Minibinder variants against a Nostocales caspase family protein

Target sequence: MAKVALLIGVSEYEPGLNRLAGAVMDVDAIQRVLQHPDMGGFAQADITVLKNPQRQAMEEAIETLFFNRQKDDLVLLYFSGHGIKDDSGRLYLATRQTRKNDRGELFRATAVVASKIHDEMENSRSRRQLIILDCCFSGAFAEGMRAKDDGSLDIKNQLAETKNHRK

Starting binder sequence (64 residues): GKKVVVREFTYRVKNDPPTVTAIIVEDENDGGEDEAELLKLAKRMVAALKERLEEEVAARERAQ

The predicted pose of the binder on its target:
Amino acid sequence: MAKVALLIGVSEYEPGLNRLAGAVMDVDAIQRVLQHPDMGGFAQADITVLKNPQRQAMEEAIETLFFNRQKDDLVLLYFSGHGIKDDSGRLYLATRQTRKNDRGELFRATAVVASKIHDEMENSRSRRQLIILDCCFSGAFAEGMRAKDDGSLDIKNQLAETKNHRK
Amino acid sequence: GKKVVVREFTYRVKNDPPTVTAIIVEDENDGGEDEAELLKLAKRMVAALKERLEEEVAARERAQ
């Protein structure tokens, strides 16, 4: 039973997206929690940290995180950065390369579509997964999971405690 | 199959509206043991994010 984690923080972007200095610092804080023997208990070698990754590196790391896992392996993904929705409501996770055109429209090829993560979660043999998205519109990712629940996923939603401080 | 549990955690300042979303996947036959373990870890991660934010706010107030 392995414990593996991928921590992604994107603080810097191409023009069109504001810098988020805290994102890479949030990754450092999460790494400390995961390495603490009384909390995460992850070995340092099993935690991959990507700060300001380009799109390809980010996609490859996500794929690698879920690949060739066993049923009892714990797979953890943490992302801190910009989340961007397109016109159809699809969530994209920004990368170091992510940019918008002069009209504020996302160049989708510069970001990672969140449905990639849904697909990896579905196809992985791991049945112990924790995905934490620290970004705007992260609720859209959860809605995508709910839309898939009569396939192979069962969704349980307990909202009272988790929404105590919503704005 | 797999069972998915969704939790949203909101703390004030990071994103407007600020949300940290945790998605927990467990074996549907697990009786909730993995859910409880993973939720506890998720809460510790969110607590660390909140603490860092509080320290940043306090540091900004001292600098003013």

The target was a caspase family protein from Nostocales, possibly a single domain of it. In the starting complex, binder strand 2 paired with the target backbone from R127 to L133, and strand 1 ran beside target D154 and K156. The binder helix covered a largely nonpolar target surface that included I30, L34, L74, L76 and L130.

Nothing was measured at the bench; all structures and effects on binding were computed predictions. Each round was built on and compared with the best design so far, called the reference. Changes always refer to binder residues.

Round 1 made T21W+A22W in strand 2. Binder T21 had hydrogen-bonded to target S138 and the L133 backbone, while A22 only grazed target I131 and I132. The pair was predicted to hurt binding. W21 kept those bonds and reached target G139 and A142, and W22 met target L130, but the binder shifted and its K2 lost contacts. The large rings probably did not fit the original pose, though neither was tried alone.

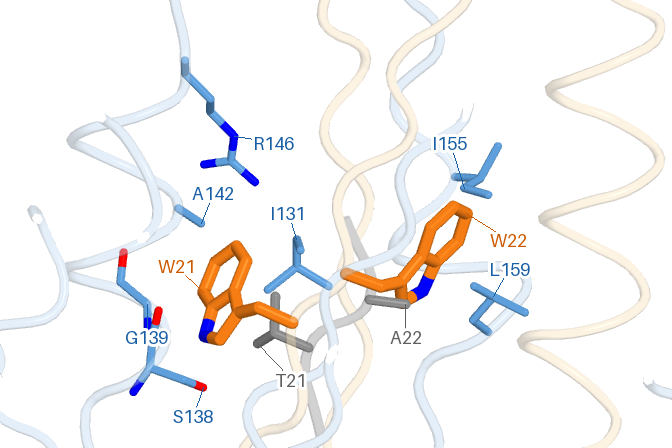
T21W+A22W near target I131, S138, G139 and A142, with old side chains in gray, new ones in orange and target residues in blue. Each close-up shows one of several predicted models, with close polar atoms joined by dashes; only those that persist from model to model count as bonds in the text.

Round 2 tried K3T+K14H. Binder K3 had sat near the like charge of target K156, and the loop residue K14 had formed salt bridges with target D26 and D134 and a hydrogen bond to S80. Modelled binding appeared unaffected. T3 rested against target D154 and H14 had no stable partner, suggesting that the lysine's salt bridges had contributed little.

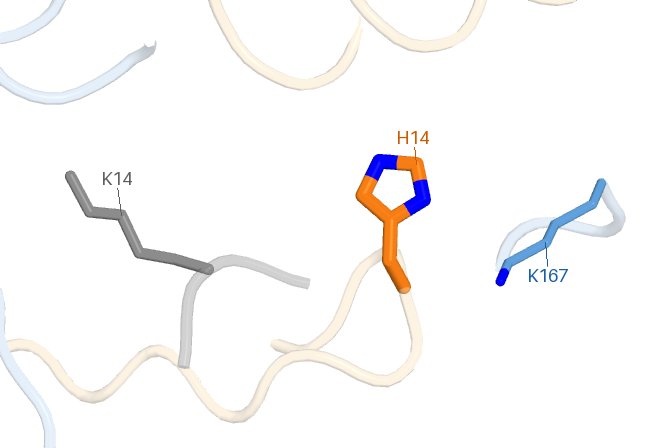
K14H near target K167, with the old binder laid onto the new pose.

Round 3 put L41Y+M45Y in the helix. Binder L41 had touched target L34 and L130, and M45 had lain against target I30, L76, Y78 and I132. Predicted binding came out far weaker than for the reference. Y41 moved to target L74, Y45 spread toward target V33, L34 and L130, and the pose shifted, costing binder A42 and R52 contacts. This nonpolar surface may have had too little room for rigid rings with polar hydroxyls, but the two effects could not be separated.

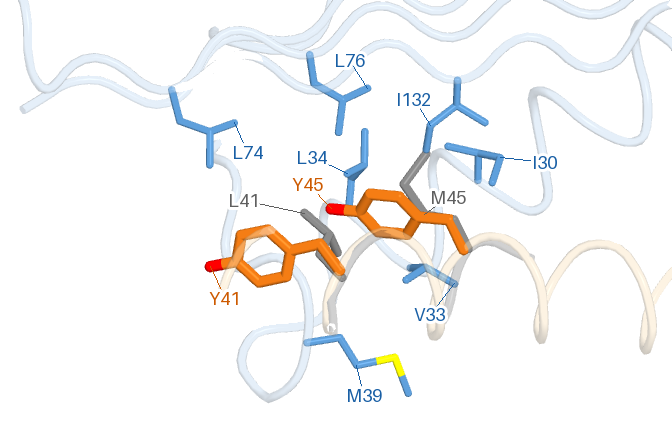
L41Y+M45Y among target I30, V33, L34, L74, L76 and I132.

Round 4 made K3R+V5K in strand 1, where both old residues had been close to target K156, the valine only brushing it. The pair seemed neutral for computed binding. The pose moved, leaving R3 in marginal contact with target R127 and K5 with target D154. Neither side chain appeared to carry much of the interface.

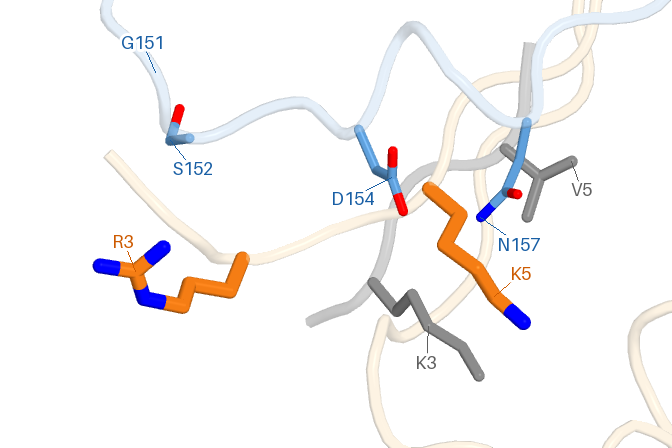
K3R+V5K near target G151, S152, D154 and N157, with the old binder laid onto the new pose.

Round 5 tried Y11F+R44Y. Binder Y11 had grazed target D134, while R44 had leaned on target M39 and hydrogen-bonded to the backbone of target D38. The predicted interaction kept the strength of the reference. F11 made no lasting contact and Y44 still lay against target M39, so the arginine's hydrogen bond looked dispensable.

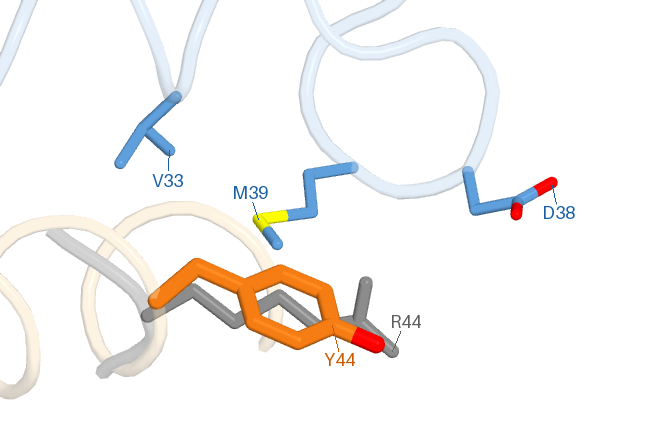
R44Y beside target V33, D38 and M39.

Round 6 made K14R, replacing the lysine that reached target D26, S80 and D134. The change was predicted to be neutral for binding. Arginine retained the charge but held none of those contacts. Exposed salt bridges often barely repay the cost of displacing water, which may have applied here.

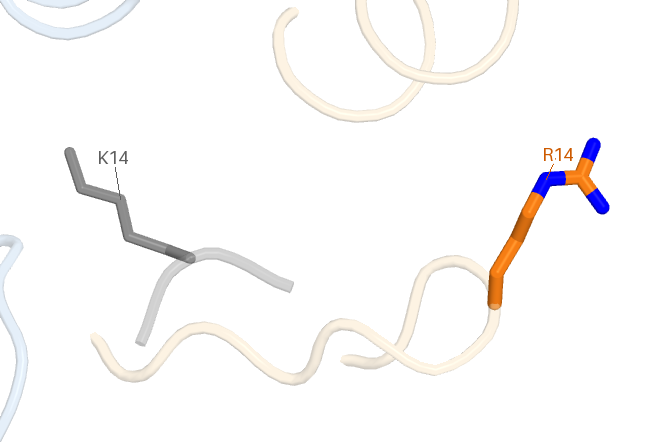
K14R, with the old binder laid onto the new pose and no target residue near enough to draw.

Round 7 made V20I in strand 2, where the valine had rested on target D134. In the presence of V20I, computed binding appeared unchanged. I20 kept that contact and binder V13 picked up target H165. The extra carbon apparently found nothing useful to cover.

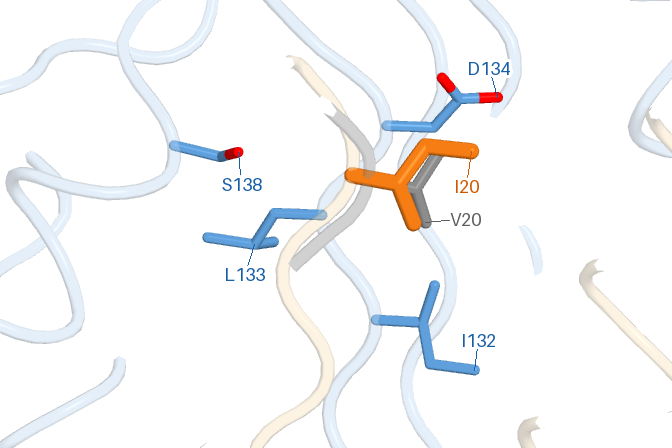
V20I beside target I132, L133, D134 and S138.

Round 8 made V4I in strand 1. The valine had touched target M145, L153 and I155 and paired with the backbone of target D154 and K156. Predicted binding came out about equal to the reference. I4 kept only target M145 and L153, while binder T10 gained a backbone hydrogen bond to target E161, possibly offsetting the losses.

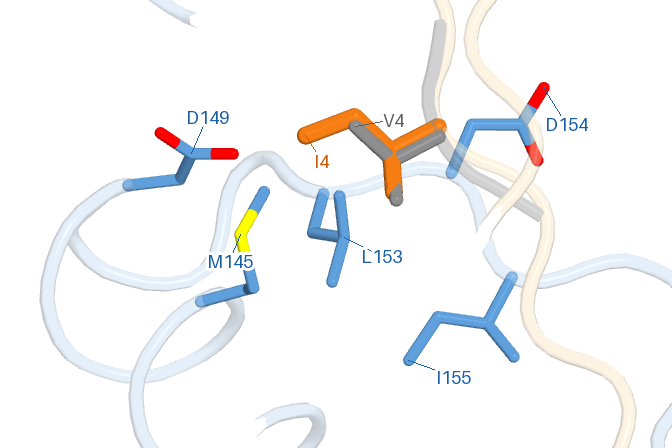
V4I among target M145, L153, D154 and I155.

Round 9 made L38R at a helix position that had touched target L74. This seemed to hurt modelled binding. R38 still reached L74 but also pressed against positively charged target R128, which lost its salt bridge to binder E37 and its packing with binder D34. Charge repulsion at the edge of a nonpolar patch was the likely cause.

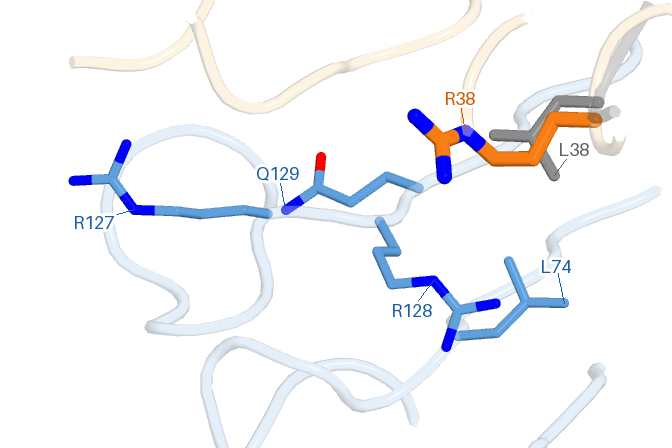
L38R near target L74, R127, R128 and Q129.

Round 10 tried R7K+E26T. Binder R7 had hydrogen-bonded to target Q158, and binder E26 had only skimmed target R127. The predicted interaction gained strength, and this variant became the reference. K7 had no stable partner and T26 remained marginal, while the pose shifted and binder L38 came against target R128. The local contacts did not explain the gain, and neither change could be credited alone.

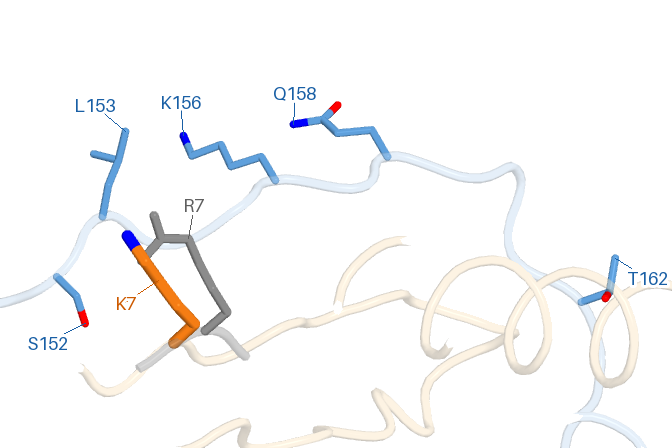
R7K near target S152, L153, K156 and Q158.

Round 11 made D27W+R60K. Binder D27, in strand 2, had formed a salt bridge with target K71 and lain against target R127, pairing with its backbone; R60 had no regular contact. The pair was predicted to hurt binding severely. W27 still touched target R127 but lost the salt bridge and backbone bond, and in the shifted pose binder I23 no longer packed against target I131. K60 stayed free, so D27W was the likelier cause, although it was not isolated.

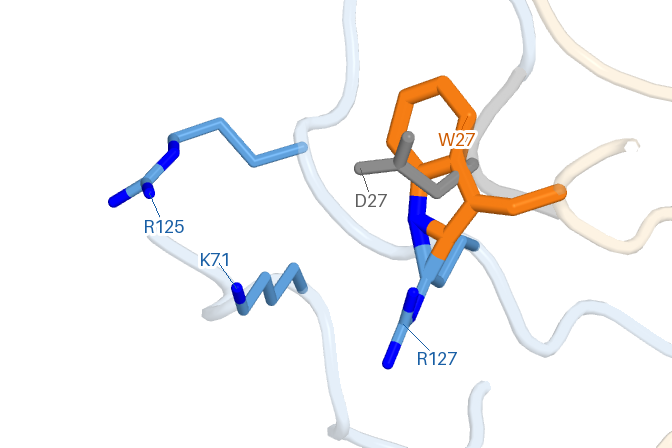
D27W beside target K71, R125 and R127.

Round 12 tried L41I+V57I in the helix. Binder L41 had touched target L34 and L130, and V57 had no steady partner. Modelled binding appeared unaffected. The pose shifted, I41 kept only target L130, and I57 stayed off the target. Position 41 seemed to accept another aliphatic side chain of the same size.

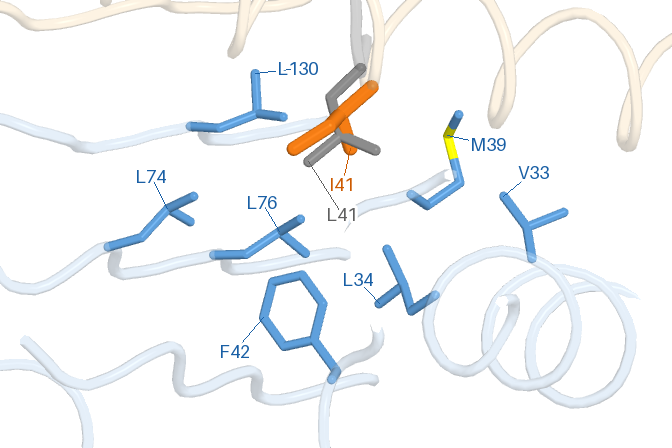
L41I among target L34, M39, L74, L76 and L130.

Round 13 made E37K+E61Q. Binder E37 had formed a salt bridge with target R128, while E61 had made no lasting contact. Computed binding came out level with the reference. The pose moved and neither new residue engaged the target. That salt bridge was evidently not essential, perhaps because binder D34 also paired with R128.

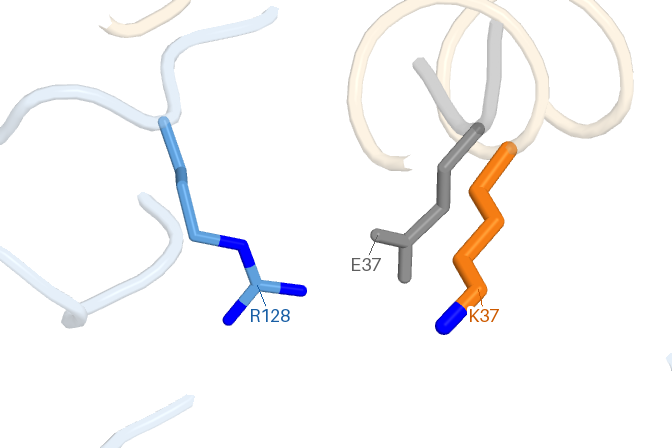
E37K near target R128.

Round 14 made K14S. In the current reference, the lysine only brushed target N164. The change seemed neutral for predicted binding. S14 found no stable partner, consistent with a loop position that contributed little whether it held lysine, histidine, arginine or serine.

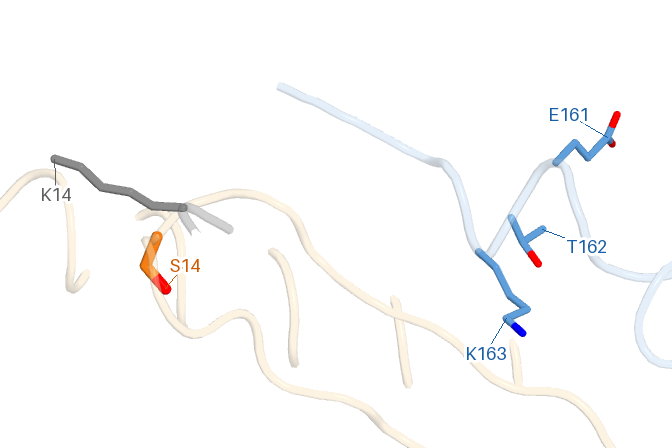
K14S near target E161, T162 and K163.

Round 15 made P17I, replacing a loop proline with no regular target contact. The modelled interaction gained strength, and P17I joined R7K+E26T in the reference. I17 only grazed target N164, but the pose shifted: binder R52 traded packing against target D26 for A29, and binder R44 lost its hydrogen bond to target D38. These contacts offered no clear explanation; removing proline's backbone restraint may have let the binder settle differently.

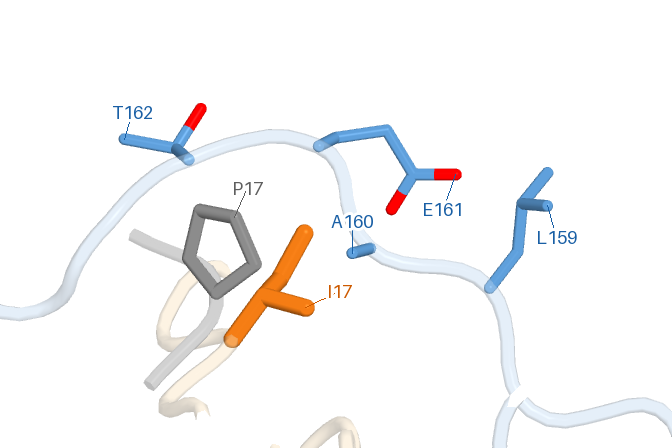
P17I near target L159, A160, E161 and T162.

Round 16 made F9L in strand 1, where the phenylalanine had no steady partner on the target. The change was predicted to be neutral for binding. L9 had none either, which probably accounted for the result, although the pose moved and binder I23 reached target L133.

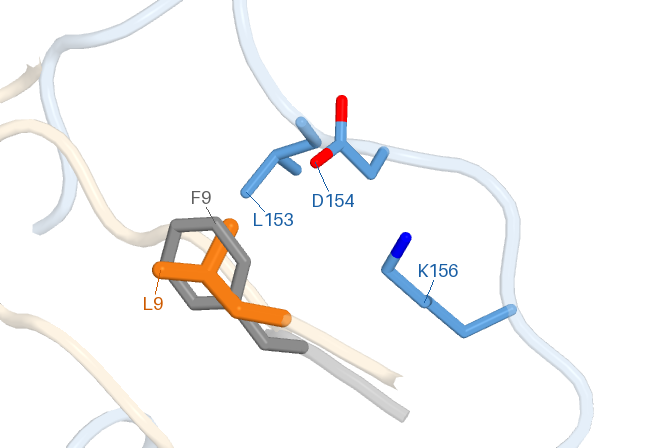
F9L near target L153, D154 and K156.

Round 17 tried E8R+T21I. Binder E8 had skimmed target G139, and T21 had hydrogen-bonded to target S138 and the L133 backbone. With both changes present, computed binding appeared unaltered. R8 lay against target L159, while I21 kept the backbone bond and touched S138 without bonding to it. The threonine hydroxyl thus seemed replaceable by a modest nonpolar group, unless R8 compensated.

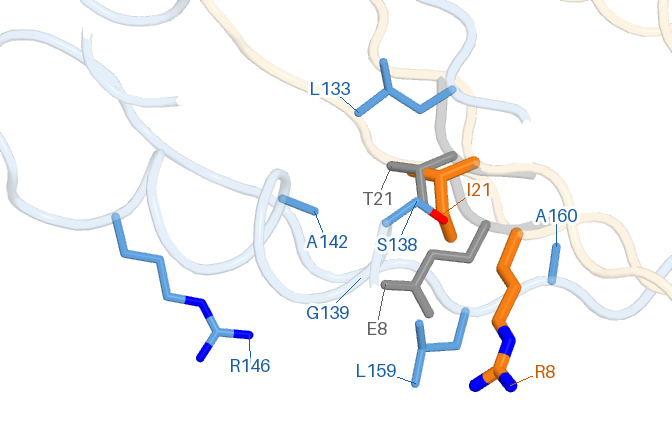
E8R+T21I near target L133, S138, G139 and L159.

Round 18 made P18Y+M45L. Binder P18 had no lasting contact, and M45 had covered target I30, L76, Y78 and I132. Predicted binding came out about equal to the reference. Y18 stayed free, and L45 lay against target I30, V33 and L34. Leucine apparently exchanged one part of the nonpolar surface for another at little cost.

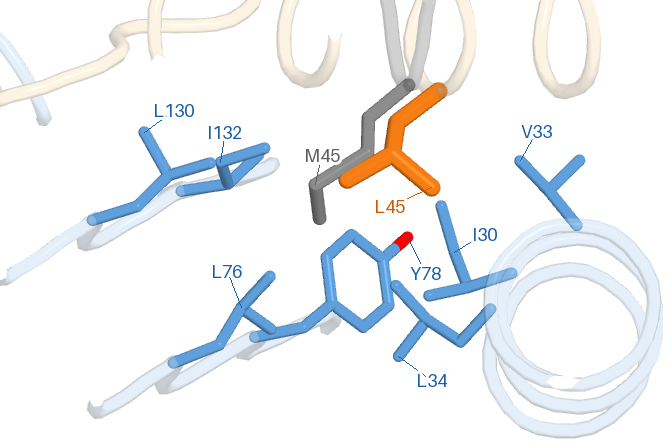
M45L among target I30, V33, L34, L76, Y78 and I132.

The best design overall carried R7K+P17I+E26T. Its predicted binding ranked far above that of the start, and its interface was modelled with confidence.

Final binder sequence: GKKVVVKEFTYRVKNDIPTVTAIIVTDENDGGEDEAELLKLAKRMVAALKERLEEEVAARERAQ

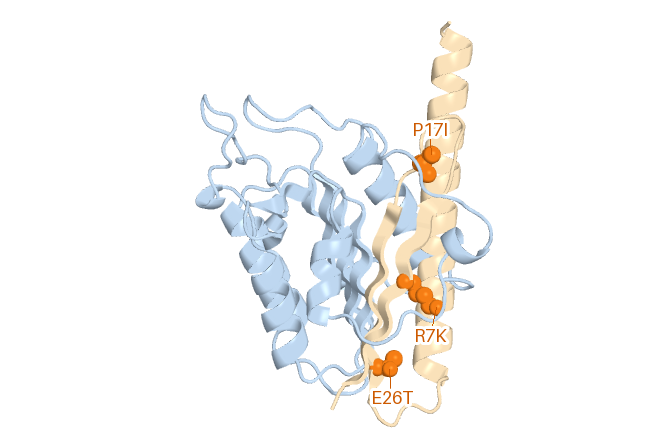
The whole final complex, with the target in pale blue, the binder in pale orange and the side chains changed by R7K+P17I+E26T as orange spheres.

The predictions favored a binder that paired a strand with the target and laid a helix over the adjoining nonpolar surface. Binder T21, I23, V25 and D27 carried the pairing, to target L133, I131, Q129 and R127 respectively. Compact, branched side chains suited the first three, with threonine or isoleucine accepted at 21, and aspartate at 27 matched target K71. On strand 1, binder K2 bonded to the target backbone at M121, E122 and S124, while binder V4 and V6 covered target M145 and A142. In the helix, the favored designs kept nonaromatic, nonpolar residues at L38, L41, A42, M45 and L49, with isoleucine tolerated at 41 and leucine at 45. Salt bridges from binder D34 to target R128 and from binder R52 to target D26 flanked that patch.

The predictions disfavored paired tryptophans at binder positions 21 and 22, paired tyrosines at 41 and 45, arginine at 38 beside target R128, and probably tryptophan in place of D27. They favored keeping the core's size and charge, together with K7 and T26 as a pair and isoleucine at 17, peripheral residues whose benefit direct contacts did not explain.